Designing a minibinder against FliW

Our target was FliW, a bacterial flagellar assembly factor.

Its sequence, which may cover just one domain, was: MQGNRTRKADAVNVGDGDIAACCKVMTRRFGEIEVEPEQVIRMVSPVLGFPEARRFVLRQHGPGSVFLWLQSLENADLAFVVVRAGQVDVDYNPPLAEADRRELGLTAGQVPEFLLILTLKRTEKLKITANLLGPVALNTEKRLAKQVLLDPAHYDIALPLE

The starting design was a helical minibinder of 84 residues: NSEEGEGEGEFNVDEDEVLEVFKKADPNDQDIVGIVVMIYFAKMGLQNYSVNEIIKEVEKAIPRAPPEVRKILEEILEILKKYQ

Co-folded model of the target and the binder:
Amino acid sequence: MQGNRTRKADAVNVGDGDIAACCKVMTRRFGEIEVEPEQVIRMVSPVLGFPEARRFVLRQHGPGSVFLWLQSLENADLAFVVVRAGQVDVDYNPPLAEADRRELGLTAGQVPEFLLILTLKRTEKLKITANLLGPVALNTEKRLAKQVLLDPAHYDIALPLE
Amino acid sequence: NSEEGEGEGEFNVDEDEVLEVFKKADPNDQDIVGIVVMIYFAKMGLQNYSVNEIIKEVEKAIPRAPPEVRKILEEILEILKKYQ
């Protein structure tokens, strides 16, 4: 009886795409961070414009911070500044297409977490805007996420934070 | 004593001064966005960031920033230090 298959199965499990999620990851902002598998957020489809960024970790800026960093685990220089949608609008609960719900593994009645990406608007005044049209929808139980596109007749791509 | 309410209880960085520097910045650079968000949240009272906390954040970003971003961060640092 050869133990080789058992060892190879263990090596395959360790060698699966989760090695980076279980290991130290370099980031521009935080330096080297240790990421537990439970912290990894997997994008079921790429964030628009960033096809290589499929795994993220969500980190608070500091204790009690309203905004968070959605930090790429593949690109040390890539992180999005986000807020939880309830911090902007407690009633923000856009309906998701059935295909999006299925892709995210959402069960009936489960409400995803919505993260709004903050961007700068260069006008006569310095403005920070939140993207309510293209939120990142997160299944917090399965750690699956997708940037979804909503109806532009109802949701603003660049809502000023006021 | 009469200065305490203005310097301690309010974030009084001049928005116009800050905006001029940030017009030169890459609006997608995460350090730039994060620092602008901190300044804006402090001005609006959404978060109680002090000028010194924002200065520390800028100082941490400078050594790791690309040269063009570093130049912007150094300009922001000079502005913020006026309000310490």
């Amino acid at each position: 009886m050869q133990g080789n298959r058992t060892r190879k199965a263990d090596a395959v499990n360790v060698g699966d795409g989760d090695i980076a999620a279980c290991c130290k990851v370099m980031t521009r902002r935080f330096g080297e961070i240790e990421v537990e598998p439970e912290q990894v957020i997997r994008m079921v489809s790429p964030v628009l414009g960033f096809p290589e960024a499929r795994r993220f970790v969500l980190r608070q800026h500091g204790p009690g911070s309203v905004f968070l960093w959605l930090q790429s685990l593949e690109n040390a220089d890539l992180a999005f500044v986000v807020v939880r949608a309830g911090q902007v609008d407690v009633d923000y609960n856009p309906p998701l297409a059935e295909a999006d719900r299925r892709e995210l593994g959402l069960t009936a009645g489960q409400v995803p977490e919505f993260l709004l990406i903050l961007t700068l608007k260069r006008t006569e005044k310095l403005k920070i805007t939140a993207n309510l049209l293209g939120p990142v929808a997160l299944n917090t139980e399965k750690r699956l996420a997708k940037q979804v596109l909503l109806d532009p007749a109802h949701y603003d791509i660049a809502l000023p934070l006021e | 004593n009469s200065e305490e309410g203005e310097g301690e209880g309010e974030f009084n960085v001049d928005e116009d001064e800050v905006l001029e520097v940030f017009k030169k910045a890459d609006p997608n650079d995460q350090d730039i966005v994060g620092i602008v968000v901190m300044i804006y949240f402090a001005k609006m009272g959404l978060q109680n960031y002090s000028v010194n906390e924002i200065i520390k954040e800028v100082e941490k970003a400078i050594p790791r920033a690309p040269p063009e971003v570093r130049k912007i961060l150094e300009e922001i640092l000079e502005i913020l230090k006026k309000y310490q």

The site on FliW combined strands and loops. The strands supplied hydrophobic side chains such as W69, V81, L118, L120 and I128. The loops supplied R28 and R29, the stretch from H61 to F67, the stretch from R122 to L126, and L161 and E162 at the end of the chain.

Every structure and every verdict on binding here came from computation, and nothing was measured. Each trial made one or more substitutions in the incumbent, meaning the best binder so far, and was judged against it.

1. We begin with Q to N at position 30, in the binder's second helix. The predicted effect was negative. Q30 had made a hydrogen bond to the backbone of target D77, while the shorter asparagine bonded to the backbone of A79. Next door, binder D31 lost its salt bridge to target R28. The amide group was the same, so its reach may have been what mattered. The starting design remained the incumbent.

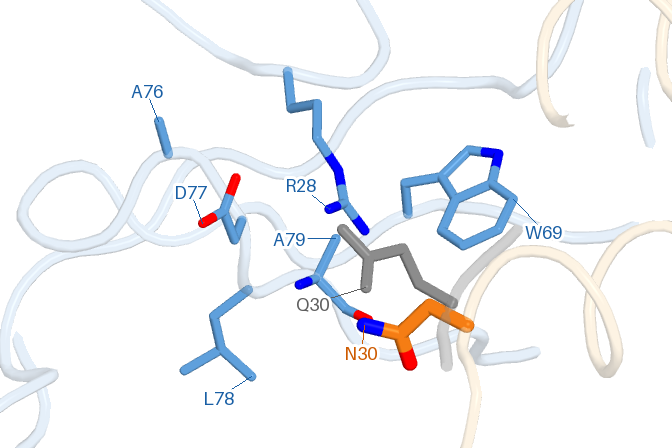
Q to N at position 30 near target R28, D77 and A79, with the old side chain in gray, the new one in orange and target residues in blue. Only one of the repeated predictions is pictured each time, with dashes for its possible hydrogen bonds; the description keeps to bonds found in a majority of the models.

2. D to L at position 31, together with V to T at position 69, was strongly disfavored by the calculation. Binder D31 had formed salt bridges with target R28 and R29. Leucine could lie against those arginines but could not balance their charge, and binder D29 lost its own bridge to R28. Position 69, in the fourth helix, had no lasting target contact in either form. Lost charge pairing was the likelier cause, though this trial could not separate the substitutions.

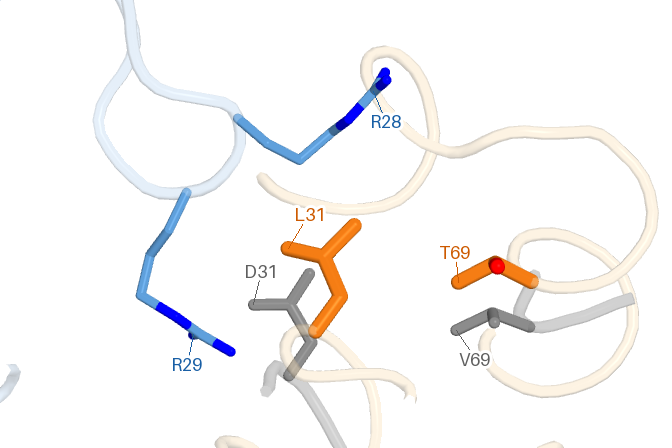
D to L at position 31 and V to T at position 69, with target R28 and R29 drawn.

3. Next came F to W at position 22 and I to L at position 76. This variant was expected to be a stronger binder, and it became the incumbent. In the first helix, F22 had only grazed target R122 and L126. The larger tryptophan settled against both and against L120, and its backbone made a hydrogen bond to R122. Position 76 stayed out of steady contact, and the binder's second helix traded some hydrophobic partners for others. Better filling by the indole ring was a plausible explanation, but it was not tested alone.

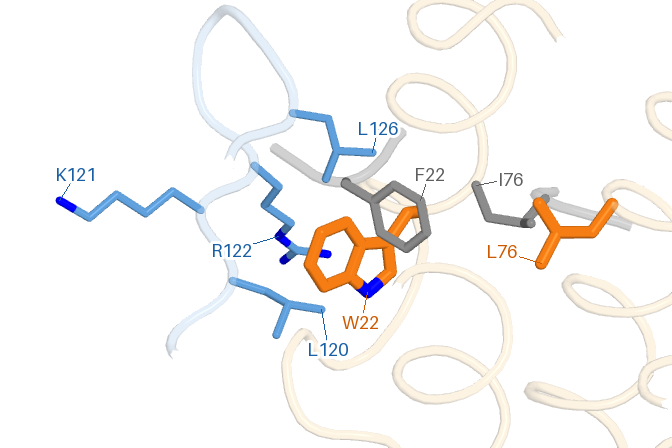
F to W at position 22 and I to L at position 76, with target L120, R122 and L126 drawn.

4. M to F at position 44, toward the end of the second helix, was predicted to stabilize the complex and was carried forward. Methionine and phenylalanine both rested against target E162, so the contacts did not explain the gain. Perhaps a rigid ring covered that surface with less flexibility to give up on binding.

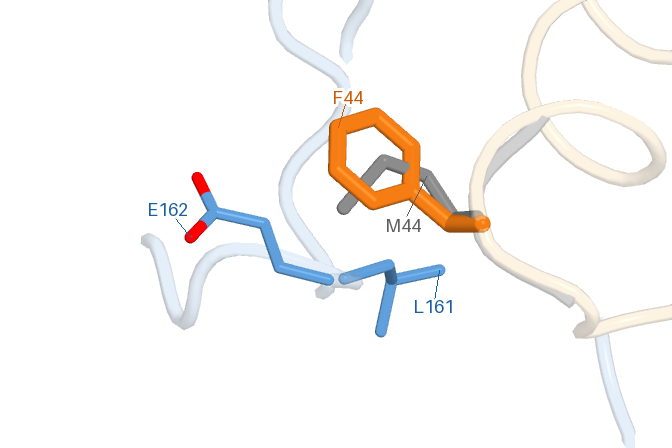
M to F at position 44, beside target L161 and E162.

5. D to L at position 31, now by itself, had a large negative predicted effect. The incumbent's aspartate had paired with target R29, and with leucine there the calculation could not place the binder reliably. That left no new contacts to read, but it showed that this substitution was enough for a large predicted loss without any change at position 69.

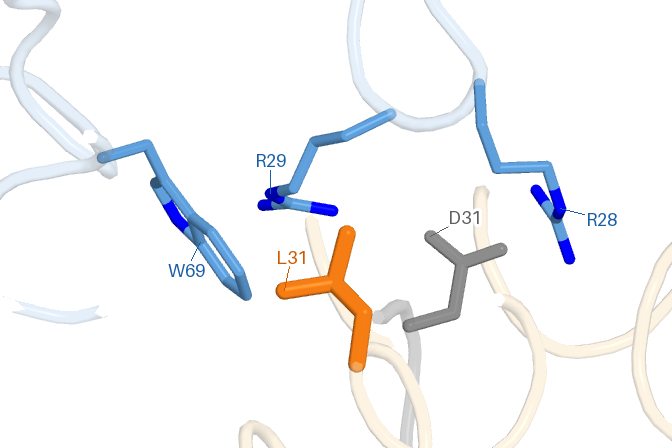
D to L at position 31, laid onto the incumbent's pose near target R28, R29 and W69.

6. Three substitutions came together: E to L at position 15, V to T at position 37 and E to K at position 68. The calculation favored the combination, and all three passed into the new incumbent. E15, in the first helix, had made no steady contact, whereas leucine reached target L126, as binder L19 now did too. In the second helix, T37 kept the valine's contacts with target F67 and I128 but gave up L120. Position 68 had no steady target partner before or after. More hydrophobic cover for L126 may have helped, although no single substitution could take the credit.

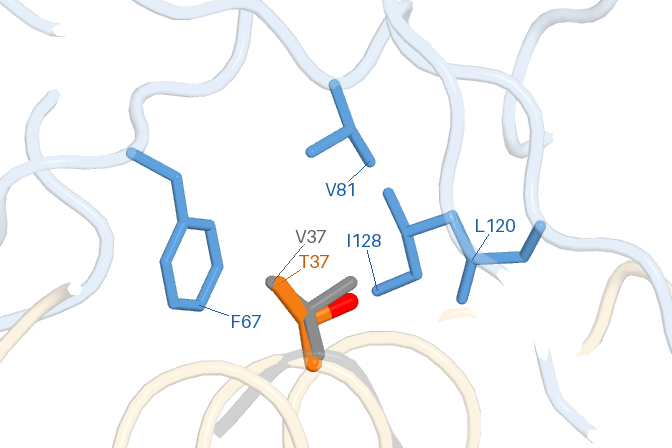
V to T at position 37, among target F67, V81, L120 and I128.

7. N to E at position 28, Q to R at position 47 and Y to F at position 49, all in binder loops, were together predicted to destabilize the complex severely. No dependable binding arrangement emerged. N28 had lacked a steady partner, but Q47 had hydrogen-bonded to the backbone of target G64 and V66, and Y49 to target S65. Arginine is longer than glutamine and charged, and phenylalanine lacks the tyrosine hydroxyl, so either could have undone that polar attachment.

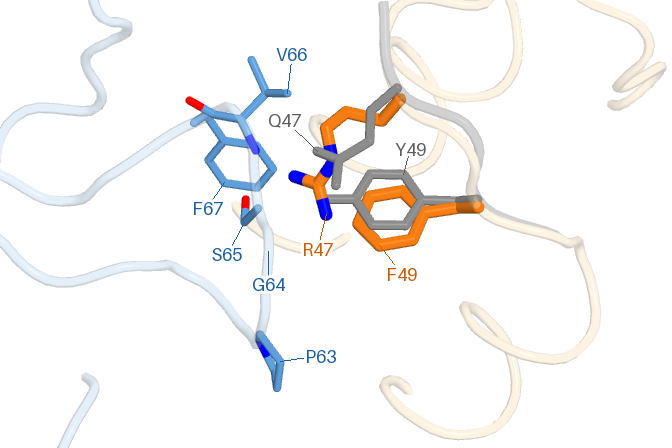
Q to R at position 47 and Y to F at position 49, laid onto the incumbent's pose near target G64, S65 and V66.

8. With M to F at position 38, the design was expected to be a much weaker binder. From the second helix, methionine had touched target H61 and F67. Phenylalanine kept H61 and picked up G62, but lost F67, and the contacts around binder Q30 rearranged. The same exchange had been favored at position 44. Here the space seemed to need a slender chain that could bend toward F67.

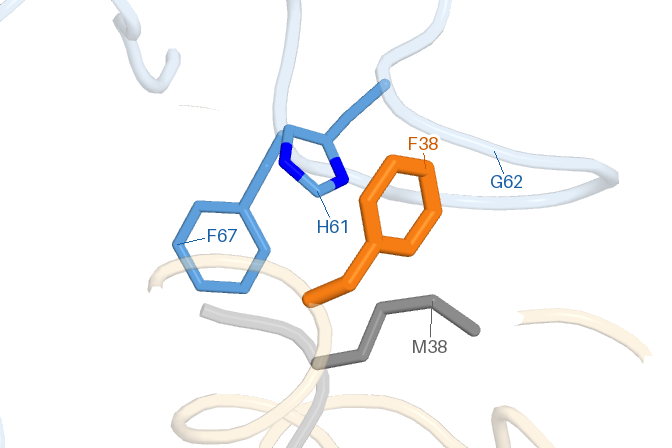
M to F at position 38, beside target H61, G62 and F67.

9. Then came A to E at position 25, N to W at position 28 and V to H at position 36. The predicted effect was strongly negative, and the binder's placement became uncertain. In the loop after the first helix, A25 had bonded through its backbone to target R122, while V36 in the second helix had touched target L126. A bulkier, polar histidine may have suited that leucine poorly, but the enlarged loop residues could also have been responsible.

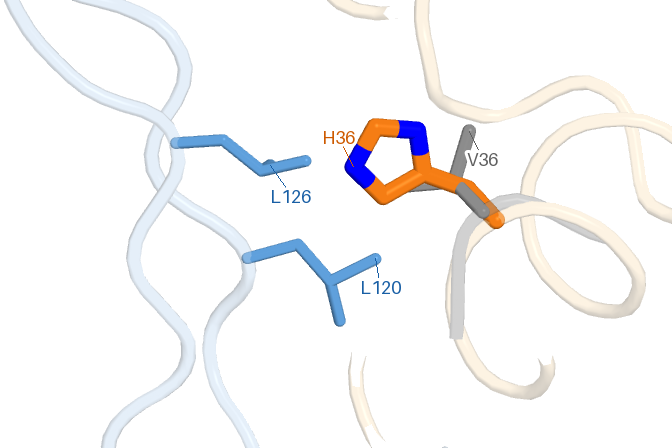
V to H at position 36, laid onto the incumbent's pose near target L120 and L126.

10. Y to E at position 40 with F to Y at position 41 was heavily disfavored, and the calculation found no trustworthy complex. These neighbors in the second helix had been deeply engaged. Y40 lay against target L126, K127, I128 and L161, with hydrogen bonds to the backbone of I128 and L161. F41 sat among target V66, F67, V83, L118 and L161. The variant brought a charge and a hydroxyl to largely nonpolar surroundings, where either would probably be costly to bury.

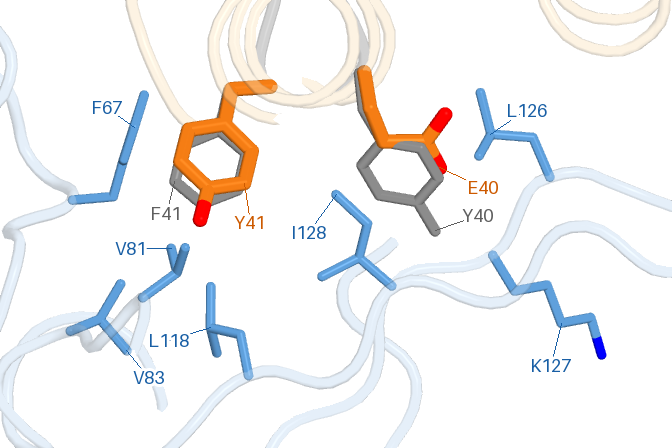
Y to E at position 40 and F to Y at position 41, laid onto the incumbent's pose near target F67, V83, L118 and I128.

11. D to L at position 31 returned, this time in the incumbent from trial 6, and was predicted to destabilize the complex greatly. Leucine lay against target R28 and R29, but the salt bridge to R29 was gone, as was binder Q30's hydrogen bond to that residue's backbone. New hydrophobic contacts further along the binder evidently did not compensate. Touching the arginines appeared to be no replacement for pairing with their charge.

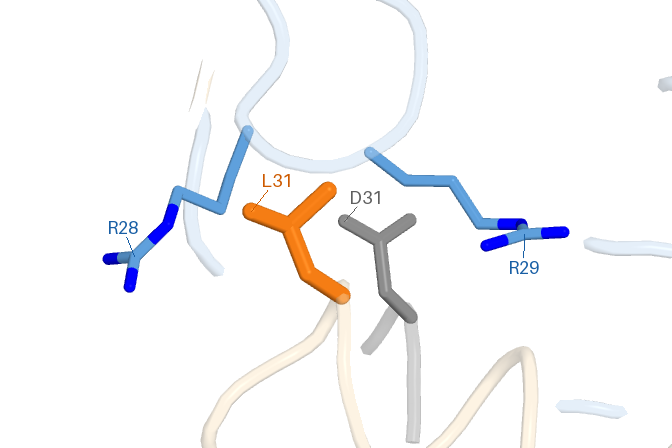
D to L at position 31, beside target R28 and R29.

12. F to V at position 41 gave a design expected to bind far more weakly. Valine retained target F67 but lost V66, V83, L118 and L161, and the binder shifted on the target. Since valine is hydrophobic too, this single substitution suggested that the pocket required the size and reach of the ring.

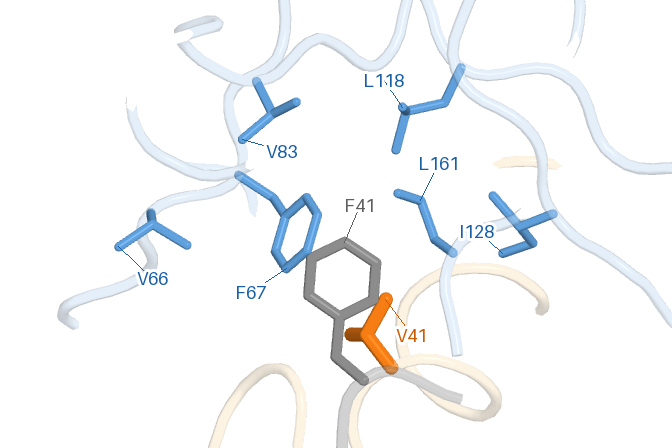
F to V at position 41, among target V66, F67, V83, L118 and L161.

13. For N to F at position 28, the predicted effect was about neutral, and the incumbent stayed. Neither side chain held a steady target contact from this loop, although binder Y49 gained one with target F67. A large hydrophobic group apparently offered little where it had no partner. This tolerance also hinted that the losses in trials 7 and 9 arose at other positions, though different residues were tried there.

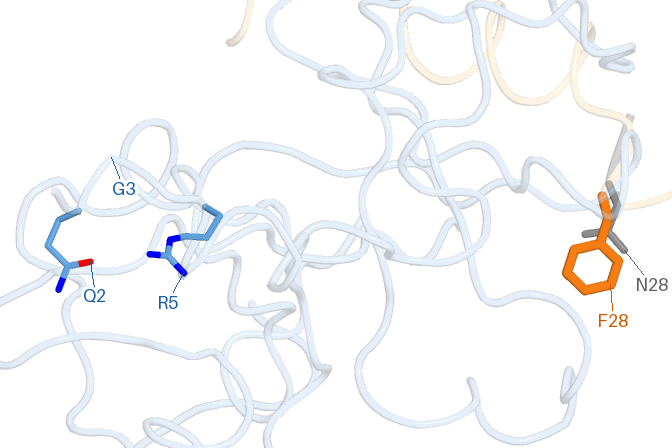
N to F at position 28, with target Q2, G3 and R5 drawn.

14. T to V at position 37, paired with Y to M at position 49, was strongly disfavored by the calculation. The binder could no longer be positioned with confidence. T37 had touched target F67 and I128, but so had valine in earlier incumbents. Suspicion therefore fell more on methionine, which could not reproduce the tyrosine's hydrogen bond to target S65. That reading agreed with trial 7, although position 49 was never changed alone.

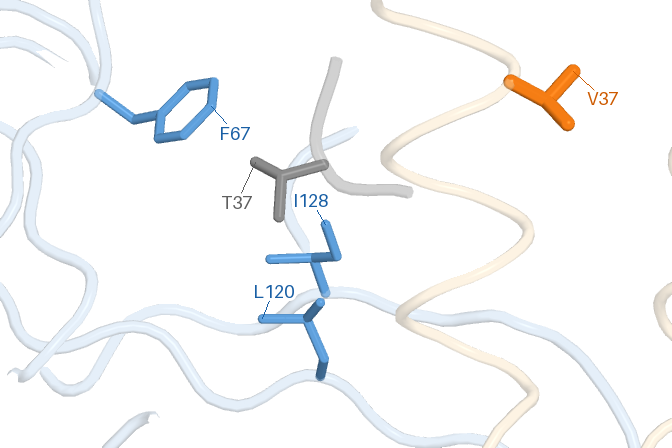
T to V at position 37, laid onto the incumbent's pose near target F67, L120 and I128.

15. W to F at position 22, V to P at position 33 and Y to H at position 40 had a sharply negative predicted effect. No credible arrangement of the complex was found, and each substitution offered a possible reason. Phenylalanine shrank the ring that had met target L120, R122 and L126. Proline replaced a valine touching target W69 and L120, and could have distorted the second helix. Histidine was probably too short to make the tyrosine's bonds to the target backbone.

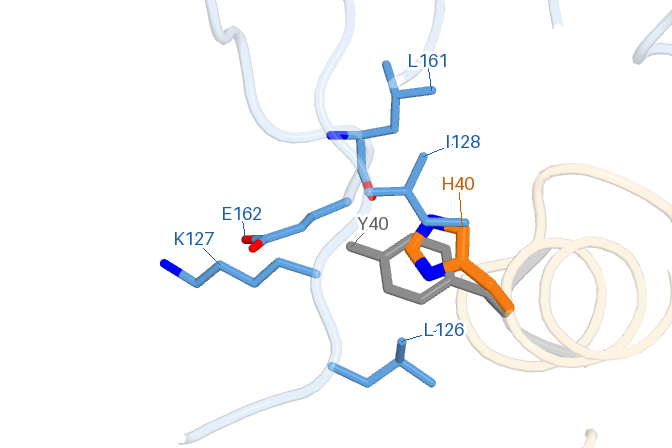
Y to H at position 40, laid onto the incumbent's pose near target L126, K127, I128 and L161.

16. D to Q at position 31 and V to F at position 33 were jointly predicted to destabilize the complex by a wide margin. Glutamine exchanged the salt bridge to target R29 for a hydrogen bond to the backbone of R28. Phenylalanine kept target W69 and L120 and added V81, while binder Q30 lost its bond to the R29 backbone. As with leucine, removing the charge at position 31 accompanied a large loss, though crowding by the new ring could have contributed.

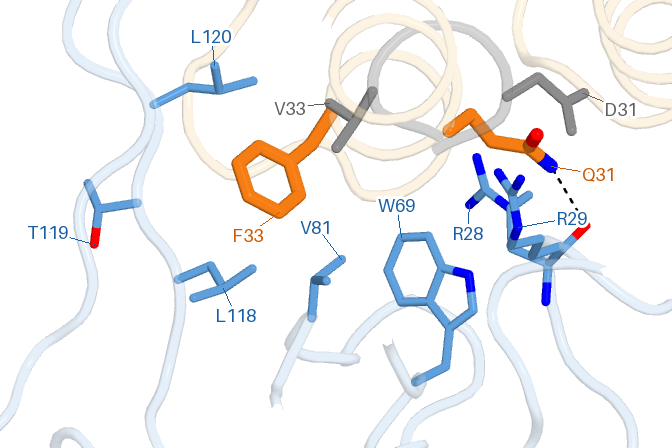
D to Q at position 31 and V to F at position 33, near target R28, R29, W69, V81 and L120.

17. With K to R at position 23 and A to V at position 25, the variant was expected to be a considerably weaker binder. Yet position 23, in the first helix, still bonded to the backbone of target T123, and the backbone at position 25 still bonded to target R122. These contacts left the result unexplained. Elsewhere, binder L19 lost target L126 and binder Q30 lost its bond to R29, so the larger side chains may have subtly altered the fit.

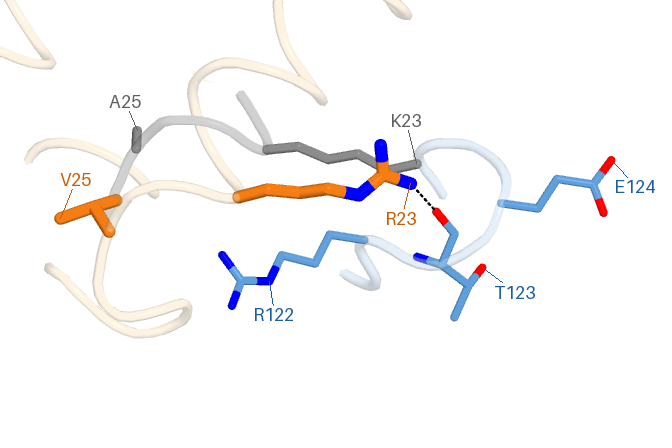
K to R at position 23 and A to V at position 25, beside target R122, T123 and E124.

18. Y to I at position 40 with F to M at position 41 was strongly disfavored. Isoleucine still touched target L126 and I128, but lost K127, L161 and the hydrogen bonds to the target backbone. Methionine, like valine before it, held only F67 of the phenylalanine's partners. Both replacements were hydrophobic, which again suggested that this surface needed the shape and reach of the original aromatic pair.

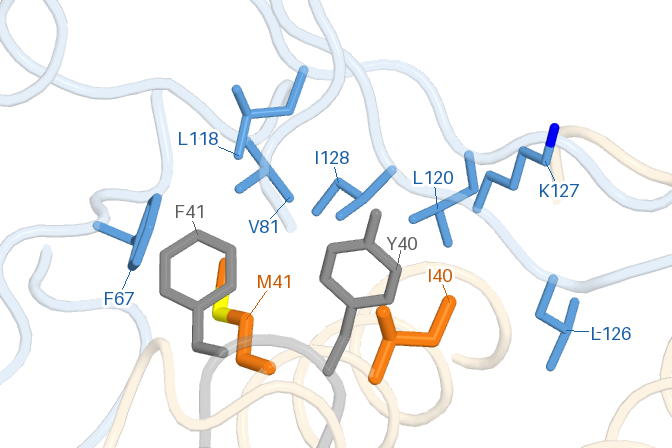
Y to I at position 40 and F to M at position 41, near target F67, L118, L126 and I128.

The best design overall was the incumbent from trial 6. It carried L15, W22, T37, F44, K68 and L76 from trials 3, 4 and 6, and was expected to be a far stronger binder than the start, with a confidently predicted interface.

Its sequence was: NSEEGEGEGEFNVDLDEVLEVWKKADPNDQDIVGIVTMIYFAKFGLQNYSVNEIIKEVEKAIPRAPPKVRKILEELLEILKKYQ

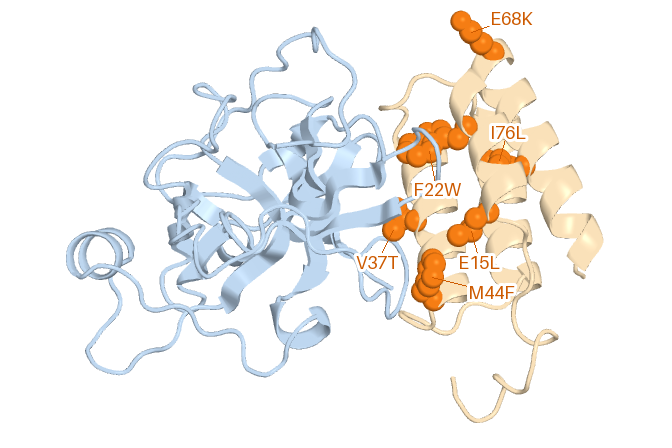
The final complex, with the target in pale blue, the binder in pale orange and the side chains that differ from the start as orange spheres.

So what did FliW want from a binder? The predictions favored a hydrophobic center presented by the second helix. Binder F41 filled the pocket around target F67, V83 and L118, and Y40 combined packing with bonds to the target backbone. Flexible methionine was preferred to phenylalanine at position 38, and the reverse held at position 44. On the first helix, the favored designs placed W22 and L15 against the patch around target L126, though each arrived with other substitutions.

Around that center, the predictions favored specific polar partners: aspartate at binder position 31 for target R29, and glutamine over asparagine at position 30. Less certainly, they supported keeping Q47 and Y49 for the target loop around S65, and K23 and A25 beside target R122 and T123. They argued against removing the charge at position 31, shrinking the rings at positions 40 and 41, or making that pair more polar. Added bulk at position 28, where it found no partner, brought no predicted benefit.